Biochemist: What is the starting design, and how does it sit on its target?

Structural biologist: It is a 63-residue minibinder against a DsrE family protein from Campylobacterales.

Target sequence: MKKENLLIVISTDNVDSIMKFPLLYGGVSIPRGYWKRVHIMFWGASIEVAKNNIKVQEKVQLMQKDGVEFSSCIVCAQEYNTVEVFENIGISCNHTGELLNEALQNDTVWATLTV

Starting binder sequence: GMSYKELLKLVAKNPEMAKAFKMAKEIVEERVKQEGGSDEELQEALEDAIVDVVEDHEDQEAL

Predicted complex (target, then binder):
């Protein structure tokens, strides 16, 4: 039975790494039918990159039009003073550990990547 | 490289890129409007966006 859901956790602060893998692969995943659900989390140092980089923000908004979900750890987002920016562009700031744990413990449905 | 008019023609020939640029244009137009940007700032942002769509499409084709 194929896994249907993809979780990508982004913790790198390298813009090229963010753009050229999770946002590239995640961006084609729903339109090409690779995954039924794609969820991308910004954790750690990646939060400041997403706060400050307009190209990352625009790509996120474009991917959301295809149904890709985005969230950020609220504790980290508060530390970086990012919550308002993220909520304005549709990145939900919440306690993302609950979804991360669900995905890690249900590996018949979820595939999980970290970048 | 290619001018904005040339990029528009290129994008129009590919339904996937045309859809992507339509969506990107909406995002950029709203952002520039909210920032109070001039017509020239809008044009510059559209030129950046169409290049991004073309480059992103090329990267996607490599997958």
């Amino acid at each position: 039975m194929k896994k249907e859901n993809l979780l990508i956790v982004i913790s790198t602060d390298n813009v090229d790494s963010i753009m050229k893998f999770p946002l590239l692969y995640g961006g084609v995943s729903i339109p090409r039918g690779y995954w039924k659900r794609v969820h991308i989390m910004f954790w750690g140092a990646s939060i400041e990159v997403a706060k400050n980089n307009i190209k990352v923000q625009e790509k996120v908004q474009l991917m959301q039009k295809d149904g890709v979900e985005f969230s950020s750890c609220i504790v980290c987002a508060q530390e970086y003073n990012t919550v308002e920016v993220f909520e304005n562009i549709g990145i939900s700031c919440n306690h993302t550990g609950e979804l991360l744990n669900e995905a890690l413990q249900n590996d018949t449905v979820w595939a999980t990547l970290t970048v | 490289g290619m001018s904005y008019k040339e990029l528009l023609k290129l994008v129009a020939k590919n339904p996937e890129m045309a859809k992507a640029f339509k969506m990107a244009k909406e995002i950029v137009e709203e952002r520039v409007k909210q920032e109070g940007g001039s017509d020239e700032e809008l044009q510059e942002a559209l030129e950046d966006a169409i290049v991004d769509v073309v480059e992103d499409h090329e990267d996607q084709e490599a997958l």

Every structure and outcome here is computed, and none of the effects on binding has been tested by experiment. The binder's second helix lays Met23 and Ile27 against the target around Leu62 and Lys65, while its Glu26 and Arg31 form salt bridges with target Lys65 and Glu58. From the third helix, Asp52, Asp56 and Asp59 pair with target Lys55, Lys59 and Lys20. The binder's Gln60 and Leu63 rest on target Leu24 and Val28.

Biochemist: What does Glu61Asn do?

Structural biologist: It is predicted to be harmless. Glu61, in the binder's third helix, only grazes target Arg32, and the shorter, neutral asparagine makes no lasting contact. There seems to be little to lose here. The starting design remains the template, the best so far, on which each new mutant is built.

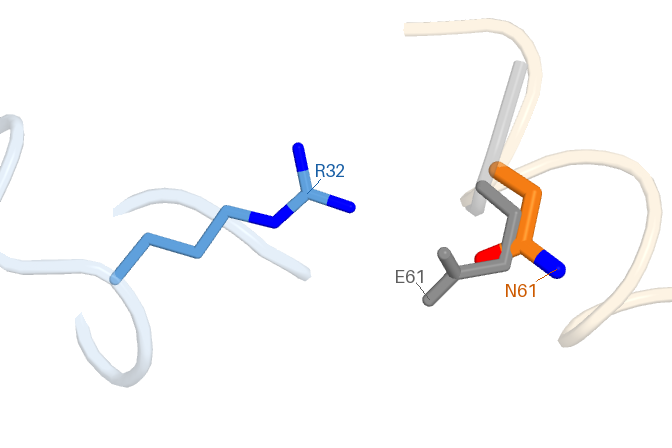
Glu61Asn near target Arg32, with the old side chain in gray, the new one in orange and the target in blue. In every panel, a dashed line is a polar contact in that particular model; the text follows the consensus of the predictions, so the two can differ.

Biochemist: And Glu26Gln, in the second helix?

Structural biologist: That mutant ranks about level with the template and is not kept. Glutamine has glutamate's shape without its charge, so the salt bridge to target Lys65 fades to a faint touch. The pair apparently contributes little, as is common when water competes for surface charges.

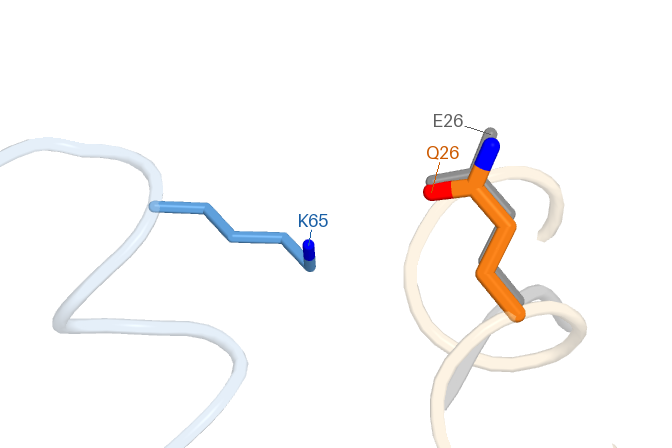
Glu26Gln beside target Lys65.

Biochemist: What happens with Val28Leu and Asp59Met together?

Structural biologist: The mutant ranks far lower, and the model cannot place it reliably on the target. In the template, Val28 of the second helix just brushes target Glu58, while Asp59 pairs with target Lys20 and lies against target Leu24. Methionine cannot make that charge pair, and leucine adds bulk, but either change could be responsible.

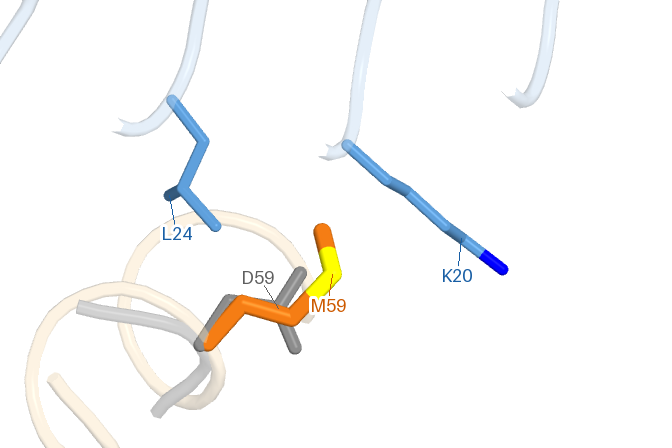
Asp59Met with target Lys20 and Leu24.

Biochemist: How does Ala20Gly fare?

Structural biologist: Predicted affinity is essentially unchanged, so the template keeps its alanine. Both residues make only glancing contact with target Leu62 from the second helix. The methyl group seems dispensable, even though glycine is generally less comfortable in a helix.

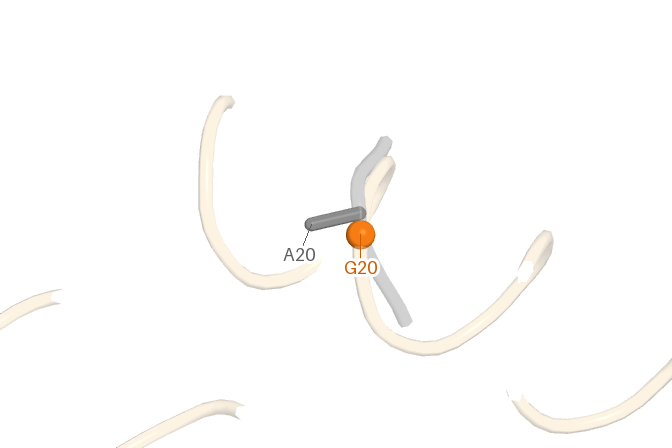
Ala20Gly, with no target residue near enough to be drawn.

Biochemist: What about Ile27Met with Asp59Tyr?

Structural biologist: Together they are predicted to destabilize the complex severely, leaving no trustworthy binding arrangement. Ile27 normally nestles against target Gln61, Leu62 and Lys65, and a longer, more flexible methionine may fit there less well. Tyrosine, meanwhile, removes the charge that pairs with target Lys20. Both mutants lacking Asp59 have done badly, which suggests it matters, though each carries another change.

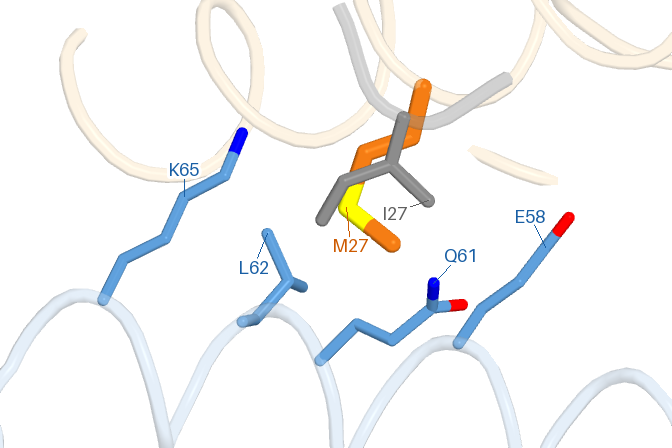
Ile27Met among target Glu58, Gln61, Leu62 and Lys65.

Biochemist: And Ala20Glu combined with Asp52Pro?

Structural biologist: This pair is expected to reduce affinity and is set aside. The binder's Glu20 reaches far enough to lean on target Leu62, but Pro52 gives up the salt bridge and nearly all contact with target Lys55. Proline also lacks the backbone NH that a helix needs for hydrogen bonding. That is a plausible cause, although putting a charge against a leucine could be costly too.

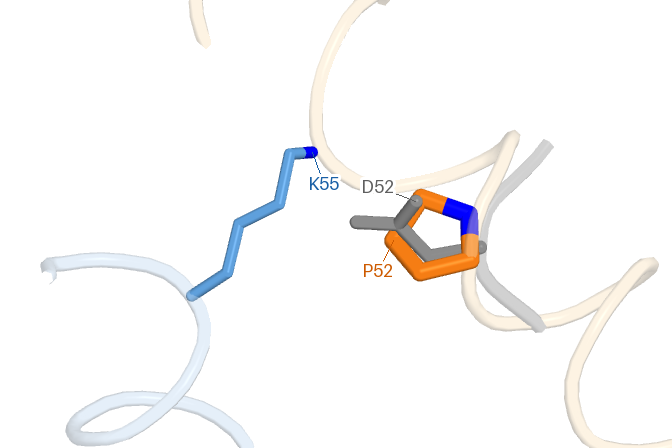
Asp52Pro next to target Lys55.

Biochemist: What comes of Ile27Val and Leu63Lys?

Structural biologist: The mutant is predicted to bind much more weakly, and its position on the target is uncertain. Valine shortens the side chain that meets target Gln61, Leu62 and Lys65. Lysine puts a charge on the binder's tail, where leucine covered target Leu24 and Val28. Both could weaken hydrophobic packing, and their effects cannot be separated.

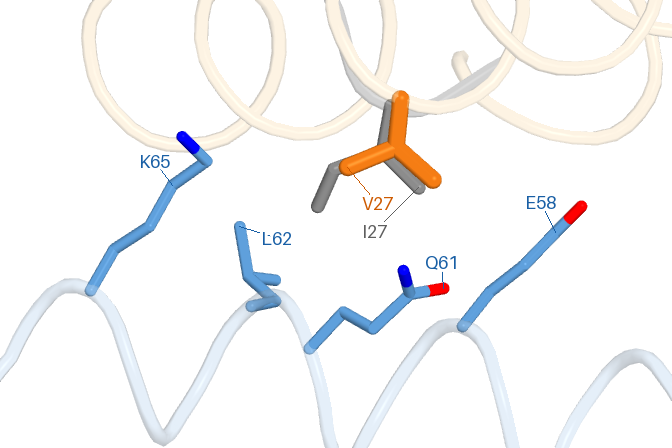
Ile27Val, overlaid on the earlier design's pose, with target Glu58, Gln61, Leu62 and Lys65.

Biochemist: How about Gln60His?

Structural biologist: It ranks lower, so glutamine stays. Near the end of the third helix, histidine keeps the contact with target Val28 and the backbone-mediated hydrogen bond with target Arg32, but loses touch with target Leu24. The flexible glutamine probably follows this surface better than a rigid ring can.

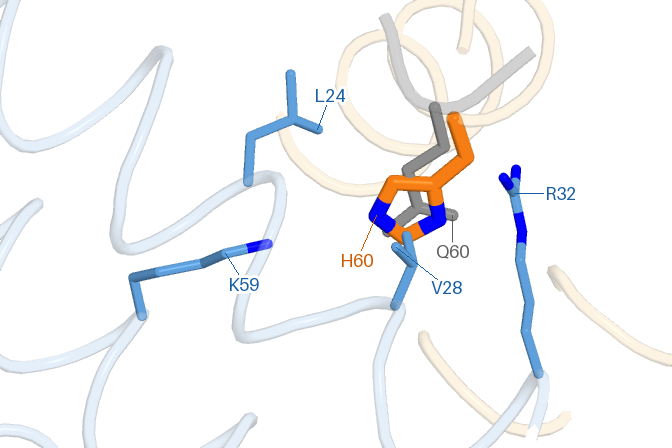
Gln60His with target Leu24, Val28, Arg32 and Lys59.

Biochemist: What is the effect of Ala24His plus Leu63Phe?

Structural biologist: The combination is predicted to be neutral, and neither change is kept. In the binder's second helix, Ala24 scarcely reaches target Leu62, whereas histidine hydrogen-bonds to target Glu58. On the tail, phenylalanine still covers target Leu24 and Val28 and extends to Tyr25. Both positions appear to have room for larger residues, but the added contacts do not explain why nothing is gained.

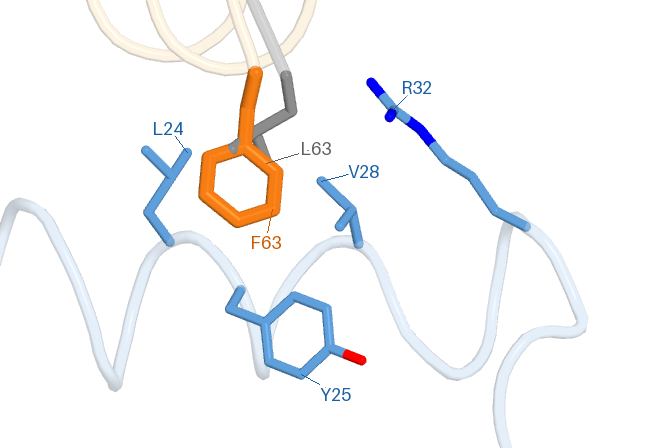
Leu63Phe with target Leu24, Tyr25, Val28 and Arg32.

Biochemist: And Arg31Met?

Structural biologist: That change is predicted to be harmful. Methionine still lies against target Ile54, as arginine's hydrocarbon stem did, but cannot form the salt bridge to target Glu58. Further along the second helix, Glu26 loses its pairing with target Lys65, and Ile27 loses contact with target Leu62 and Lys65. I infer that the arginine helps hold the whole helix in place, so it stays.

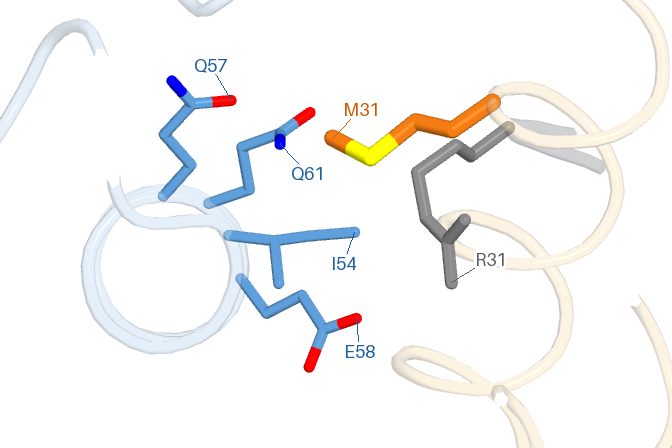
Arg31Met with target Ile54, Gln57, Glu58 and Gln61.

Biochemist: What does Ala24Leu do?

Structural biologist: It is expected to enhance affinity, and this mutant becomes the template. Where alanine hardly reached target Leu62, leucine fits against both that residue and target Glu58. It probably fills spare space with nonpolar surface, which may suit the spot better than the polar histidine, though that was never tried alone. The binder's Glu26 loses its salt bridge to target Lys65, consistent with that pair being expendable.

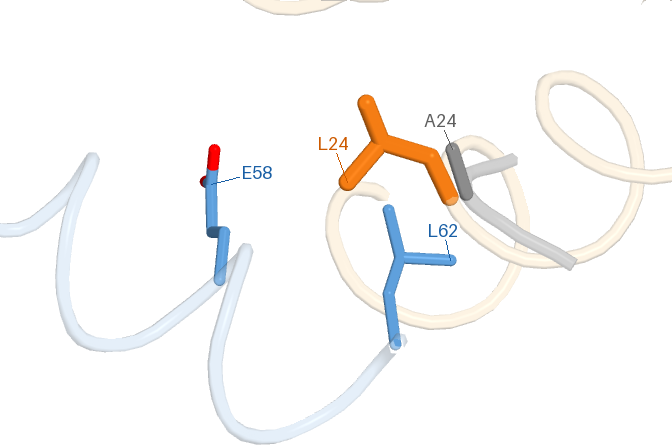
Ala24Leu with target Glu58 and Leu62.

Biochemist: How do Gln34Arg and Asp52Ser fare together?

Structural biologist: The mutant ranks higher, and both changes go into the template. Position 34, in the second helix, has no persistent target contact as either residue. At position 52, the aspartate paired with target Lys55 but also sat near the negative charge of target Glu58. Serine removes that likely repulsion and hydrogen-bonds to target Lys55, which also gains a backbone-mediated hydrogen bond with the binder's Asp48. Proline removed the charge too, but kept little hold on the lysine. The contacts point toward serine, yet the arginine may share the credit.

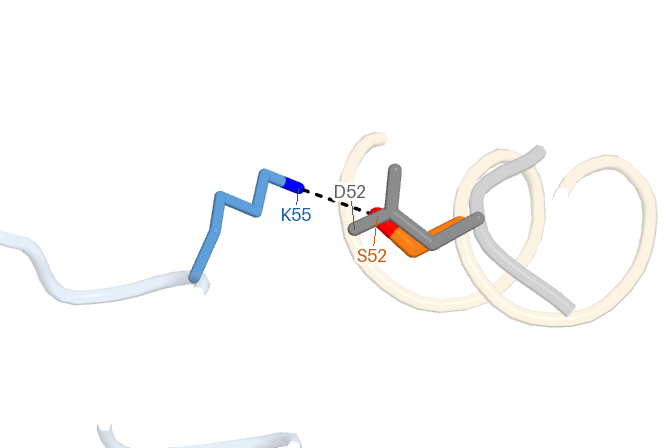
Asp52Ser beside target Lys55.

Biochemist: What about Asp56Glu?

Structural biologist: The mutant is predicted to bind more weakly, so aspartate is retained. Both residues form a salt bridge from the third helix to target Lys59, and the contacts offer no explanation. Perhaps the extra methylene makes the geometry less favorable.

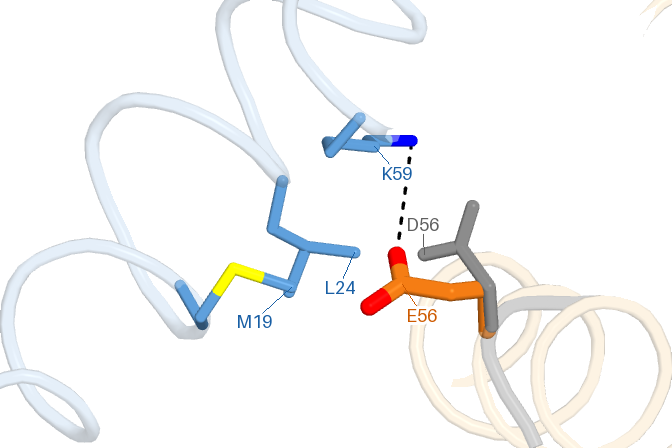
Asp56Glu with target Met19, Leu24 and Lys59.

Biochemist: And Met23Asp?

Structural biologist: It is predicted to stabilize the complex and joins the template. Methionine lay against target Leu62 and Lys65, while aspartate touches only the lysine, without a definite salt bridge. A turn earlier in the second helix, however, the binder's Lys19 now pairs with target Asp66. A short acidic residue may suit the lysine's surroundings and let this end of the helix settle, outweighing the lost hydrophobic contact.

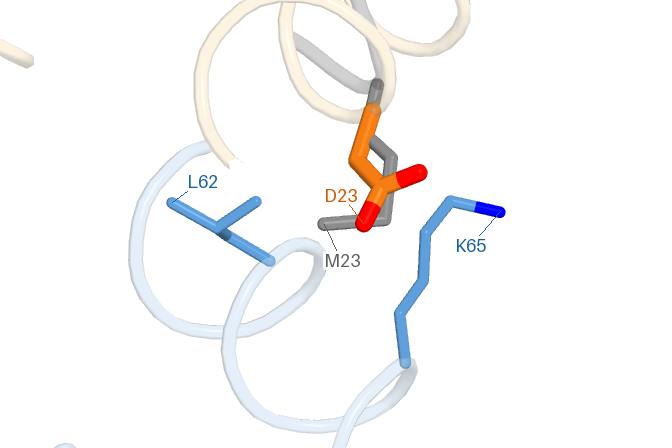
Met23Asp with target Leu62 and Lys65.

Biochemist: What happens with Asp39Pro?

Structural biologist: The ranking hardly moves, and the template stands. Neither residue makes sustained contact with the target. Position 39 lies at the start of the third helix, where proline is usually tolerated better than at a mid-helix position such as 52.

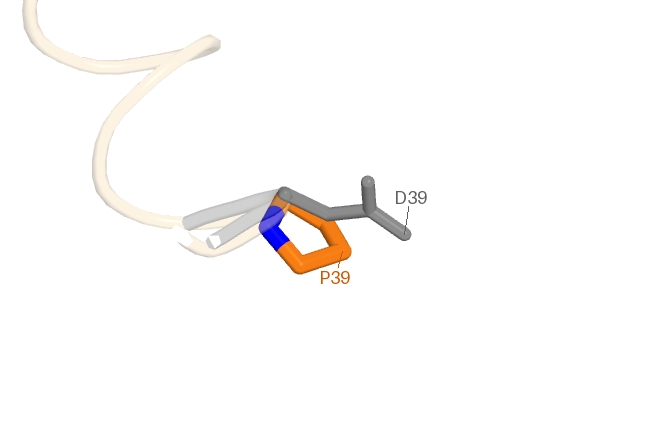
Asp39Pro, with no target residue within drawing range.

Biochemist: How about Lys22Arg with Glu29Arg?

Structural biologist: They are predicted to leave affinity much as it is, and are not adopted. One preserves a positive charge and the other reverses a negative one, but neither of these second-helix positions engages the target before or after.

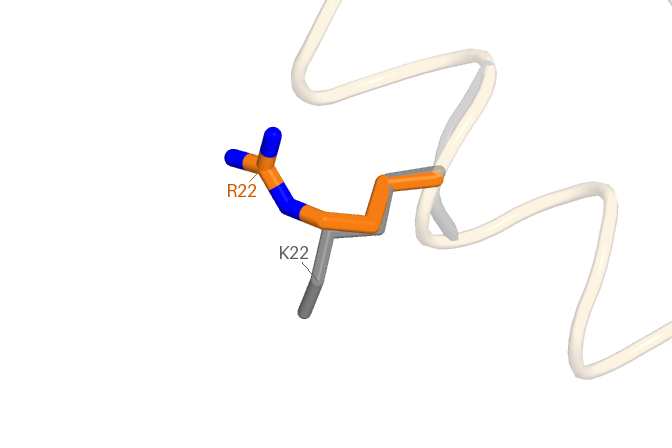
Lys22Arg, with no target residue close enough to show.

Biochemist: And Glu29Arg by itself?

Structural biologist: It too ranks alongside the template, which keeps its glutamate. The arginine again finds no partner on the target. This suggests the previous mutant was not hiding a gain and a loss that canceled out.

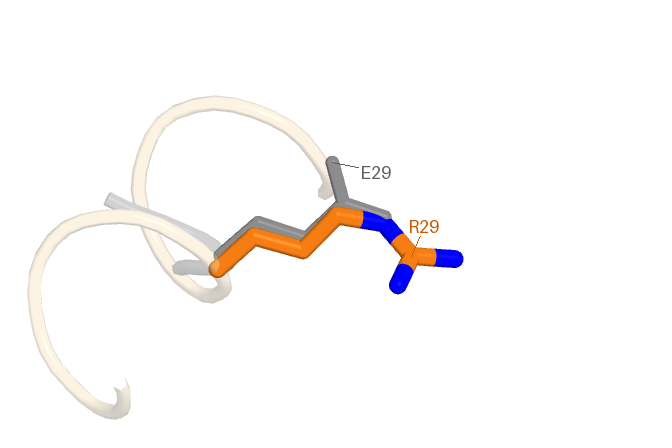
Glu29Arg, with no target residue near enough to appear.

Biochemist: What does Glu41Asp do?

Structural biologist: It is predicted to neither help nor harm, and is left out. The change shortens an acidic side chain early in the third helix, where neither version has a regular contact with the target.

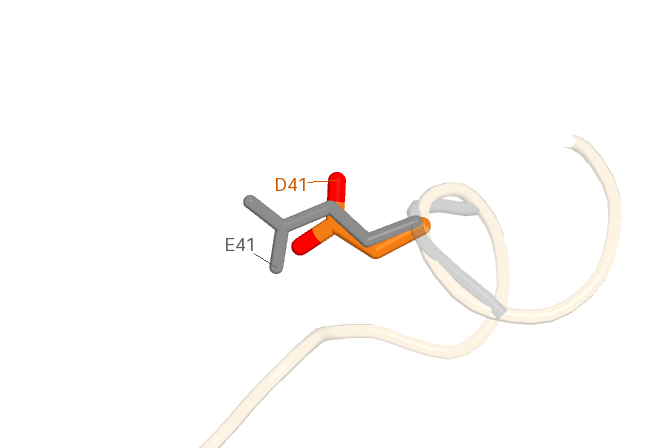
Glu41Asp, with no target residue close enough to be drawn.

Biochemist: Which design comes out best overall?

Structural biologist: The one carrying Met23Asp, Ala24Leu, Gln34Arg and Asp52Ser. It ranks far higher than the starting design, and its interface is modeled with confidence.

Final binder sequence: GMSYKELLKLVAKNPEMAKAFKDLKEIVEERVKREGGSDEELQEALEDAIVSVVEDHEDQEAL

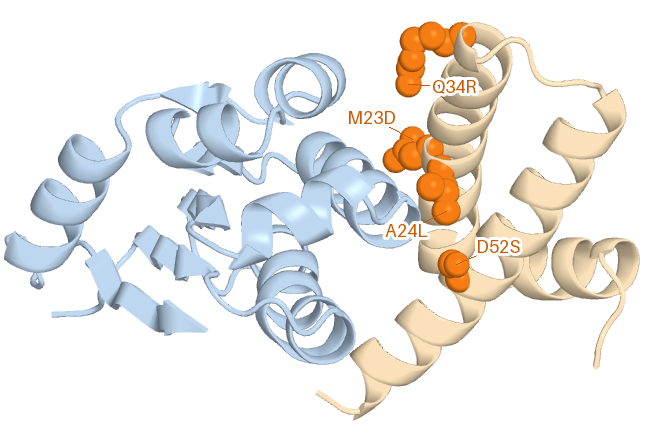
The whole final complex, with the target in pale blue, the binder in pale orange and the side chains that differ from the start as orange spheres.

Biochemist: So what does this target want from a binder?

Structural biologist: The predictions favor hydrophobic packing bordered by well-placed charges. On the binder's second helix, that means leucine at 24, which ends up against target Glu58, and isoleucine at 27 against target Gln61, Leu62 and Lys65. Arg31 supplies both a stem for target Ile54 and a charge for target Glu58. Aspartate is preferred to methionine at 23, beside target Lys65, with the binder's Lys19 reaching target Asp66.

Along the third helix, they favor a small, neutral hydrogen-bonding residue at 52 for target Lys55, and aspartates at 56 and 59 for target Lys59 and Lys20. Gln60 and a large hydrophobic residue at 63 cover target Leu24 and Val28.

They argue against removing the charge at 31, lengthening Asp56 or putting histidine at 60. Replacing Ile27 or Asp59, or introducing Pro52 or Lys63, also looks risky, though those changes, like Ser52, were seen only in pairs. The changes tried at binder positions 22, 26, 29, 39, 41 and 61 make little predicted difference.